How can a small helical protein grip a surface where carboxylates and histidines lie right beside aromatic and aliphatic side chains? Covering the greasy parts means displacing water from their polar neighbours, and a buried charge is costly unless it finds a partner. That was the problem posed by our target, a DUF5071 domain-containing protein from Vibrio sp. HA2012. Every structure and binding outcome here was predicted by computation, and none came from an assay.

The target sequence: MNYVDLLAECDDLRTVILHPDGYGHVQVEERFFGNEQEDPGYLLRKIAETNQWDGFYTMVKNKPVSWLSELIQHFPMDKPYSTKCFIKLLTLRSERDFYMFMISHAHEWYWDENSQELKNQLISIINTCLISESPESIEAEILADQLEWFQMRQK

The starting design, a 78-residue minibinder: MKLELKLENPESLIEDINELFEYIDENKLNYFEAFVKTNRIQRYVYENDIEDEKLFKILKTLIKQLKVLIIIQMRKRE

Predicted structure:
Amino acid sequence: MNYVDLLAECDDLRTVILHPDGYGHVQVEERFFGNEQEDPGYLLRKIAETNQWDGFYTMVKNKPVSWLSELIQHFPMDKPYSTKCFIKLLTLRSERDFYMFMISHAHEWYWDENSQELKNQLISIINTCLISESPESIEAEILADQLEWFQMRQK
Amino acid sequence: MKLELKLENPESLIEDINELFEYIDENKLNYFEAFVKTNRIQRYVYENDIEDEKLFKILKTLIKQLKVLIIIQMRKRE
Repeated sequence: MNYVDLLAECDDLRTVILHPDGYGHVQVEERFFGNEQEDPGYLLRKIAETNQWDGFYTMVKNKPVSWLSELIQHFPMDKPYSTKCFIKLLTLRSERDFYMFMISHAHEWYWDENSQELKNQLISIINTCLISESPESIEAEILADQLEWFQMRQK
Repeated sequence: MKLELKLENPESLIEDINELFEYIDENKLNYFEAFVKTNRIQRYVYENDIEDEKLFKILKTLIKQLKVLIIIQMRKRE
């Protein structure tokens, strides 16, 4: 079965739905995926199990950044393929909205003792992105904060 | 106008998170500015080995909300 094709056909990847509560606040509802062929988390696991990564990386090159950003919410935080994919996606897509979204949460991902090379690649990516940002921008502040996080963990 | 984080103890972290929720609901923050402040709370939790179930649940909810709001902004630009 081609799980990449099934994933590419998913249009609504939202993991979370926001509901106004009538008091000026927002309630967070986690979305349930009842059909495996429409469940991005299931499809990602199957892509990993069947080693369909080459097709996956070809498919994602043409997806909107918002689609990719929603997809990334489906990656299992305890699987090594997730951090490999995280880094690979950052090398394939250079849109500012995407790298800012990804890097803003990079410390939340699973970076185990066997992922030091991936951490080094992330540090290099963050430094490259910093060159493109105005030094006093909020974006530069985010990138610098994340850089400190990963440099602190190398101690 | 700037939101200033207290970052003193687990109880003050909950107060900081609640202020972030209010500022986000009132559209007083750029969503990436909210991530900077959220990230500093997470760093404080990590550096101080804080284990507080109520804090973790509220922080997780804030992070989920911010991610959705940023993605909505991305979609509007597309």

This binder met the target mainly through its second and third helices. Each variant was built on the best design so far, the baseline, and compared with it. Substitutions always refer to the binder, and because they came in threes, no single one can take the credit or the blame.

We began with D25K, V36L and Y46K, which together outperformed the starting design in silico. On helix 2, L36 gave up target I138 but kept E141 and I142 and reached D145, perhaps thanks to its extra length. K46 still lay against target W149, without the tyrosine's hydrogen bond to R153, and position 25 in helix 1 stayed against target G24. Binder T38 and Q42 gained hydrogen bonds to target H105 and E108, respectively. This became the baseline.

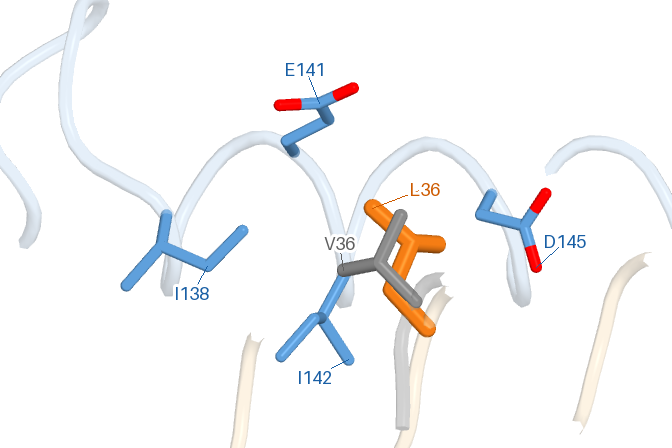
V36L beside target I138, E141, I142 and D145, with the old side chain gray, the new one orange and target residues blue. Throughout, dashed lines are the polar contacts of just the one model drawn; only those that persist from model to model count as bonds in the text.

With R40D, M74W and R75L, predicted affinity fell sharply, and no reliable complex emerged. Binder R40 had paired with target E141 and D145, and R75 with target E70, so an aspartate invited repulsion and a leucine offered no charge. Tryptophan may also have been too bulky for the methionine's place among target V65, S66, S69, D97 and F101.

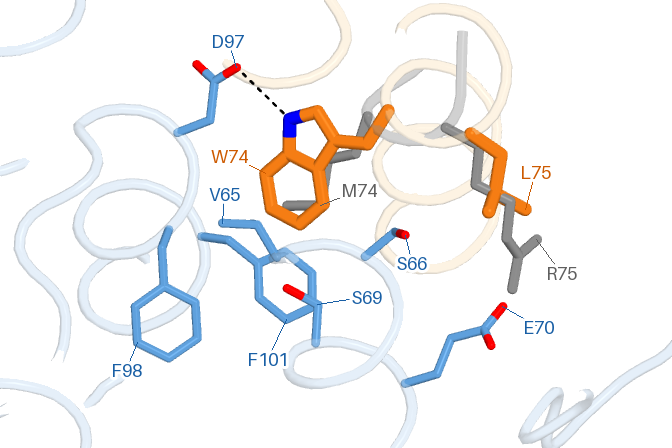
M74W and R75L with target V65, S66, S69, E70, D97 and F101.

The variant carrying R43W, K67E and I71F underperformed badly in silico. W43 touched target D145 and W149 but lost the arginine's salt bridges to D145 and E148. Charge reversal at binder 67 removed the bridge to target E108, while F71 traded target S66 for Q73. Aromatic surface apparently could not make up for the missing ion pairs.

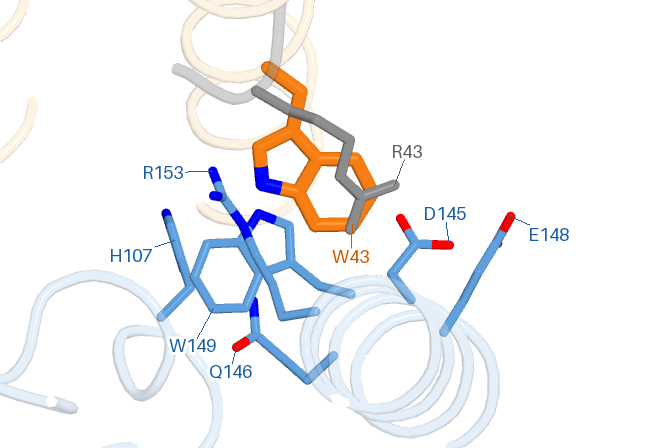
R43W with target D145, E148, W149 and R153.

F35I, L36I and R40L were expected to reduce affinity greatly. The binder could not be placed with confidence, so we have only the old contacts to reason from. Binder F35 had rested on target S104 and H105, and L36 on E141, I142 and D145. Branched isoleucines may have fitted those spots poorly, and leucine could not replace the salt bridges of R40.

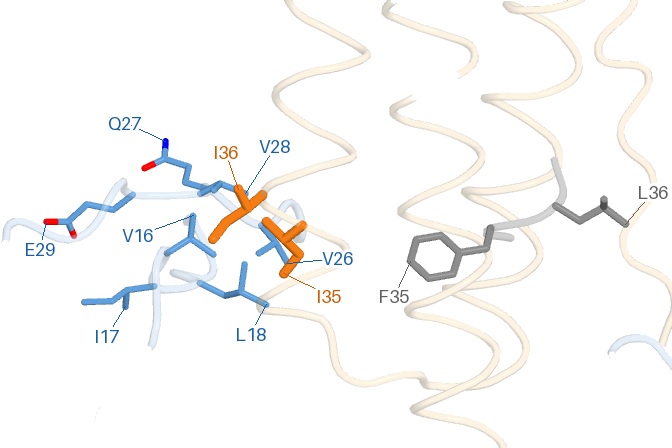
L36I and F35I laid onto the earlier design's pose, with target V16, L18, V26 and V28.

Next came N39S, Q42E and I71S, and predicted affinity plunged, leaving the binding geometry uncertain. Binder N39 had hydrogen-bonded to target D145, and Q42 to H107 and E108. On helix 3, I71 had covered target S66, S69, E70 and F101. The two small serines plausibly left gaps, whereas the glutamate's effect could not be separated from theirs.

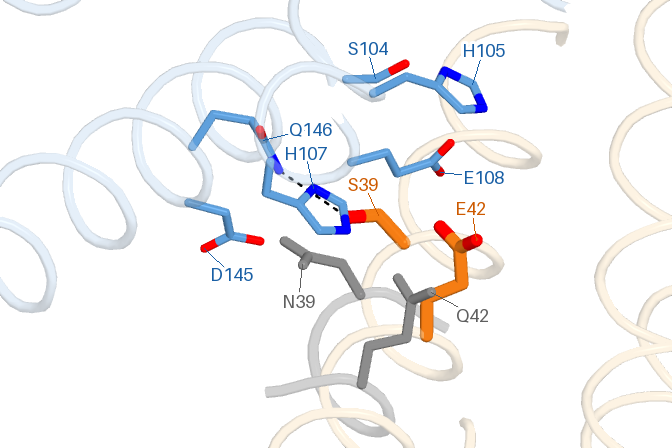
N39S and Q42E with target H105, H107, E108 and D145.

Combining N39R, K67S and E78L gave a variant that underperformed by a wide margin in silico. R39 formed a salt bridge with target E108, but S67 lost one, and the asparagine's bond to target D145 disappeared. At the binder's tail, leucine kept target P64 yet could not make the glutamate's hydrogen bonds to the V65 and S66 backbone and the S66 side chain.

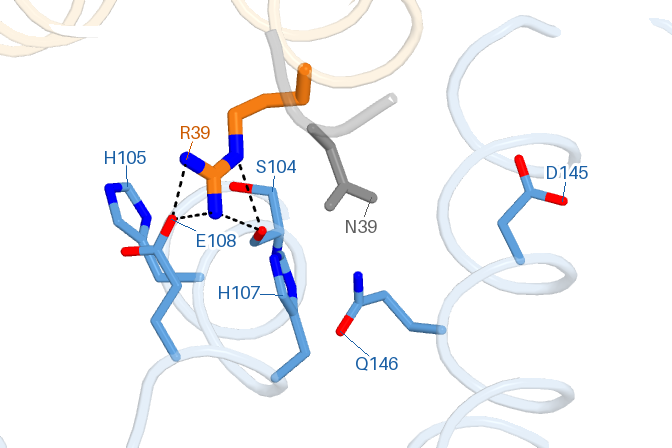
N39R with target H107, E108 and D145.

Predicted affinity fell with K67N, R77K and E78K. K77 preserved the salt bridge to target D97, and N67 exchanged the bridge to target E108 for a hydrogen bond to H105. K78, however, made no lasting contact. A lysine cannot accept hydrogen bonds as a carboxylate does, which may explain why the tail let go.

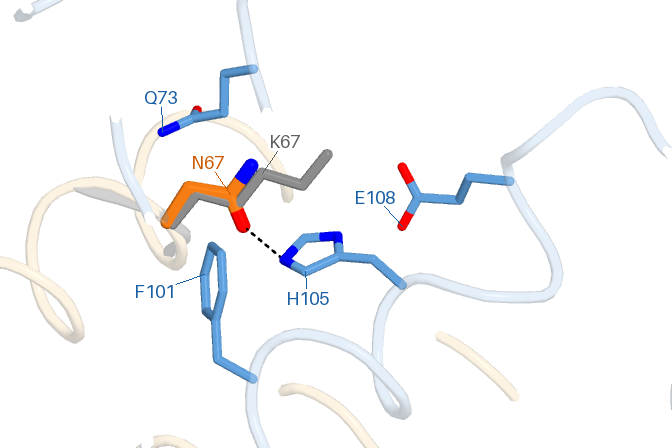
K67N with target Q73, F101, H105 and E108.

I50L, I71L and E78Q likewise underperformed in silico. Binder position 50, in a loop, stayed clear of the target throughout. L71 shifted from target S66 toward Q73, and Q78 lost its predecessor's hold on target P64, V65 and S66. Even these conservative substitutions seemed to loosen the end of helix 3, and binder R40 also lost its bridge to target D145.

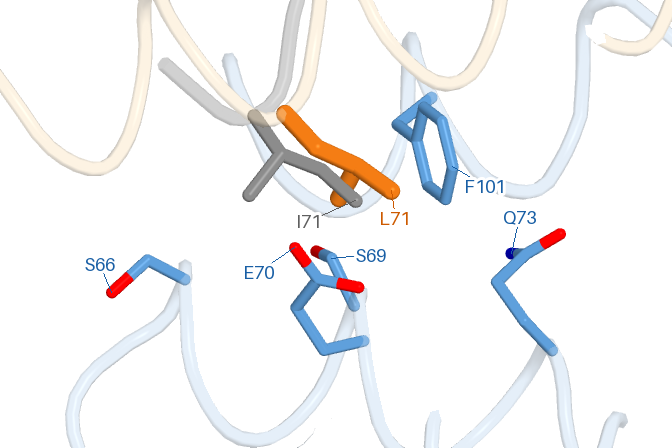
I71L with target S66, S69, E70, Q73 and F101.

For R40N, V68Y and I71K, the expectation was a severe reduction in affinity, with no dependable binding mode. Asparagine removed the charge facing target E141 and D145. Tyrosine may have crowded target V16 and L18, where the compact valine had sat, and lysine brought a charge to a position that had packed against target F101.

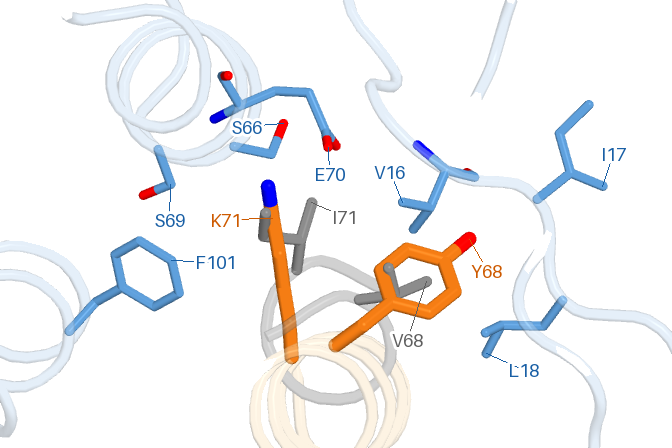
I71K and V68Y laid onto the earlier design's pose, with target V16, L18, E70 and F101.

When N39L, R43E and L69I were made together, predicted affinity dropped. L39 lay against target H105 and H107 but could not hydrogen-bond to D145. E43 accepted a hydrogen bond from target W149, at the price of the salt bridges to D145 and E148, an acidic pair likely to disfavor another carboxylate. On helix 3, I69 only grazed target L18.

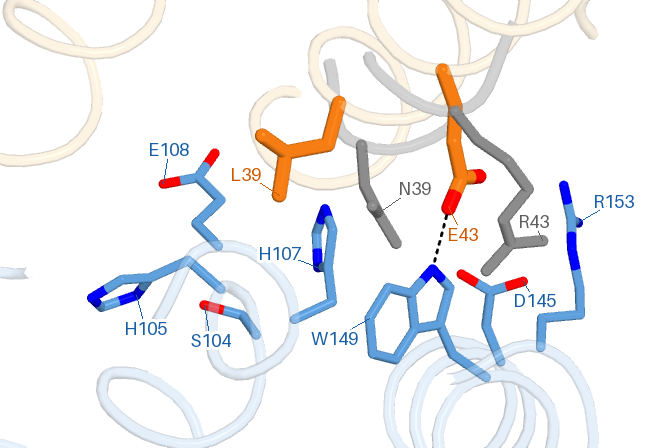
N39L and R43E with target H105, H107, D145 and W149.

F35N, L36R and I71R underperformed heavily in silico, and the complex could not be modelled convincingly. Each substitution put a polar group where a hydrophobic side chain had packed: against target S104 and H105, I142, and F101, respectively. Although both arginines had target acids nearby, the lost nonpolar packing probably mattered more.

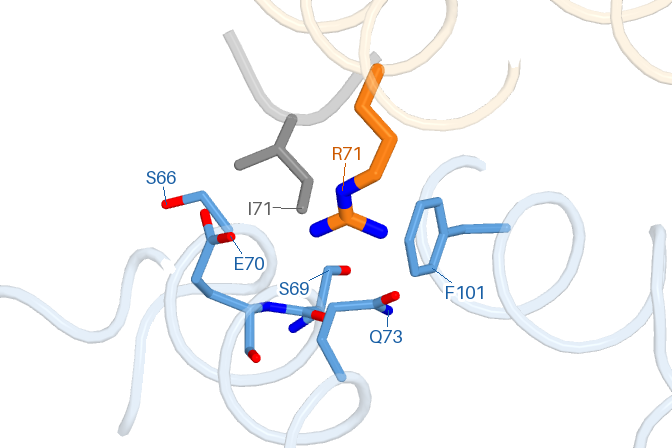
I71R laid onto the earlier design's pose, with target S66, S69, E70 and F101.

A steep fall in predicted affinity followed F32R, E33I and R43F, again without a trustworthy structure. Binder F32 had covered target M100, F101 and I142, a greasy patch that would seem a poor home for arginine. Conversely, phenylalanine at 43 could not pair with target D145 or E148. Binder E33 had only packed against target I138, so its role was harder to judge.

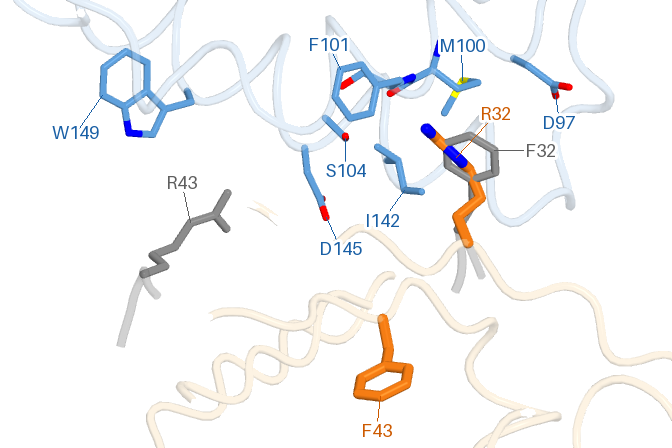
F32R and R43F with target M100, F101, I142, D145 and W149.

F32V, T38L and Q42L were expected to reduce affinity. The small valine lost target M100 and F101 and merely brushed S104 and I142. Neither leucine engaged the target steadily, whereas T38 had hydrogen-bonded to target H105, and Q42 to H107 and E108. Helix 2 thus appeared to lose both nonpolar coverage and polar attachment.

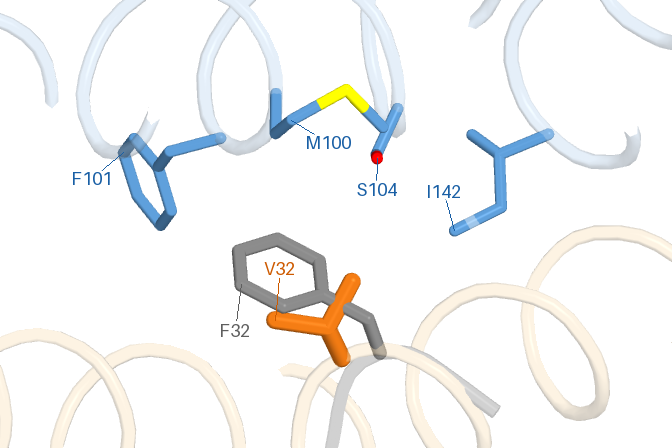
F32V with target M100, F101, S104 and I142.

Then we had N39L, R43Y and K46F, which underperformed markedly in silico and gave no credible docked arrangement. Rings at binder 43 and 46 might look suited to target W149, which both old side chains had touched. But the variant surrendered the charge facing target D145 and E148, along with the hydrogen bond from N39 to D145, and those losses probably outweighed any stacking.

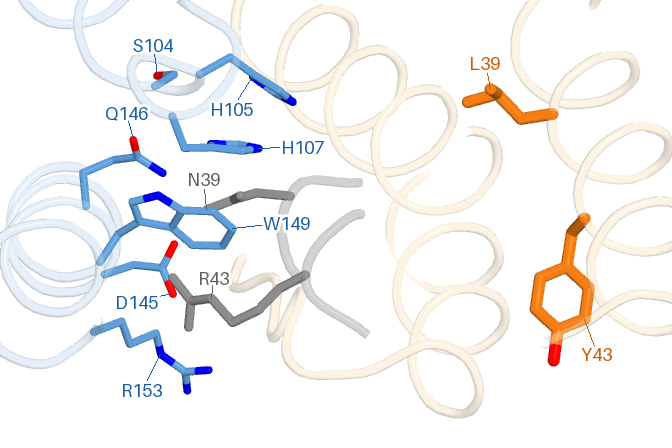
N39L and R43Y laid onto the earlier design's pose, with target H107, D145 and W149.

Predicted affinity declined with L36T, L69I and E78Q. The shorter T36 reached only target I142, and I69 made scant contact with target L18. This time Q78 kept target P64 and a hydrogen bond to S66, but not the backbone bonds to V65 and S66. Several modest losses may have added up.

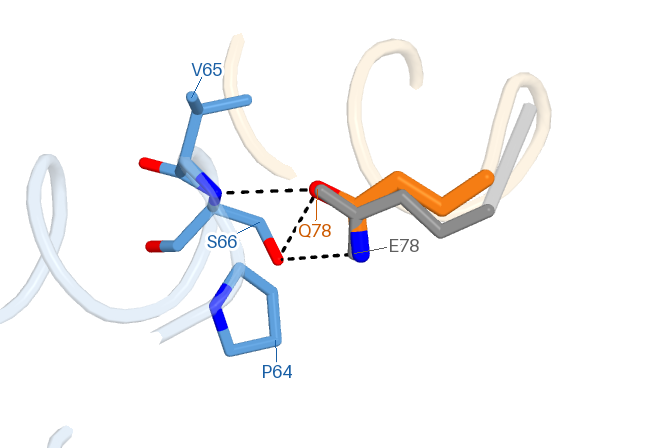
E78Q with target P64, V65 and S66.

With Q42E, K54E and R75E, predicted affinity rose. On helix 3, E75 replaced the arginine's bridge to target E70 with one to target R14 and packed on S66, so the opposite charge had a partner too. E42 hydrogen-bonded to target H105, despite sitting near the like charge of E108, while E54 made no steady contact. Binder N30 and Y31 picked up target I138 and D97, respectively. Q42E had also belonged to a variant that fared very poorly, which cautions against judging a substitution by its company. This became the new baseline.

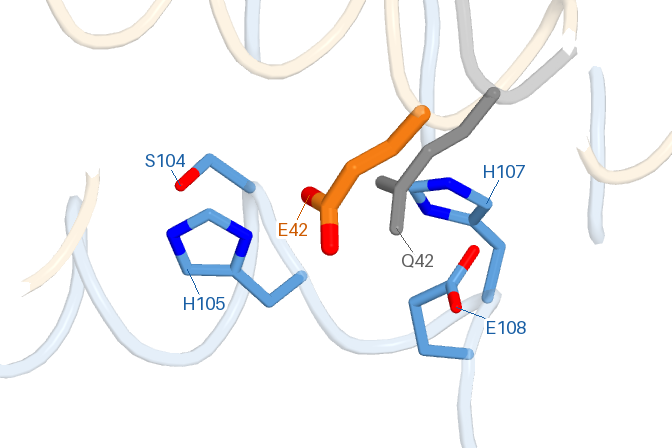
Q42E, with the old binder laid onto the new pose, beside target S104, H105, H107 and E108.

On that background, Y31W, E47P and I72L were expected to reduce affinity drastically, and no well-defined complex was found. Tryptophan lacked the hydroxyl with which Y31 had presumably bonded to target D97. Proline removed a salt bridge to target R153 and may have distorted helix 2, while leucine reshaped a side chain that had packed on target R14. The baseline stood.

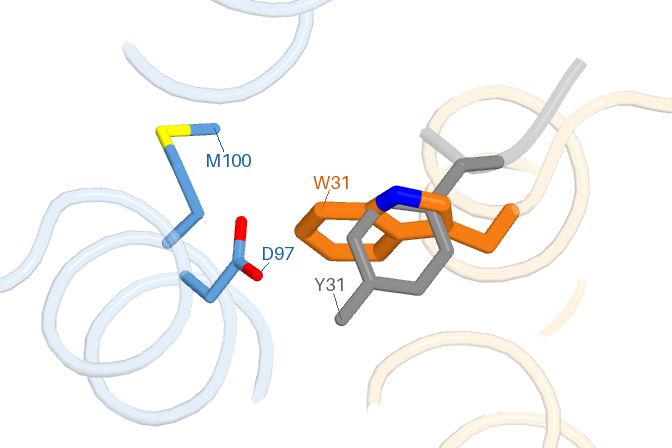
Y31W with target D97 and M100.

The best design overall therefore carried D25K, V36L, Q42E, Y46K, K54E and R75E. It far outperformed the starting design in silico, with a confidently predicted interface.

Its sequence: MKLELKLENPESLIEDINELFEYIKENKLNYFEAFLKTNRIERYVKENDIEDEELFKILKTLIKQLKVLIIIQMEKRE

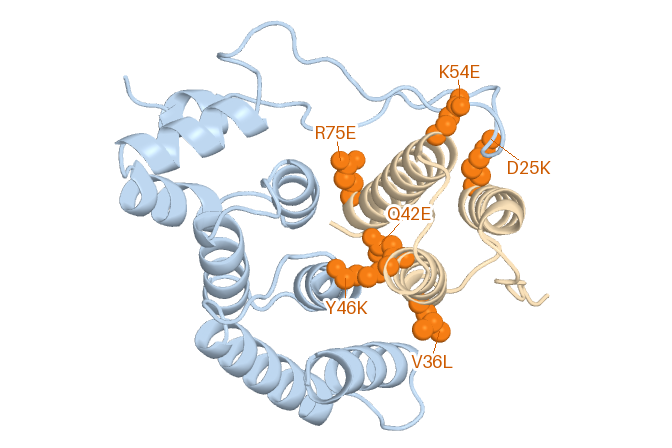
The whole final complex, with the target pale blue, the binder pale orange and side chains that differ from the start as orange spheres.

So what does this target want? Bearing in mind that no substitution was tested alone, the predictions favored a hydrophobic core: phenylalanines at binder 32 and 35 around target M100, leucine at 36 against I138 and I142, and I71 and M74 against F101, with a compact V68 on target V16 and L18.

Around that core, they favored matched polar groups. Binder R40 and R43 met target E141, D145 and E148, and R77 met D97, while binder E47 and E75 answered target R153 and R14. Binder Y31, N39 and E42 supplied hydrogen bonds, K46 and K67 laid their long chains on target W149 and F101, respectively, and E78 fastened the tail to target V65 and S66.

They argued against removing the positive charge at binder 40 or 43, replacing the glutamate at 78, putting proline in helix 2, or making the core positions smaller or polar. Extra bulk was no remedy either: every variant that introduced a new aromatic side chain was predicted to bind far more weakly.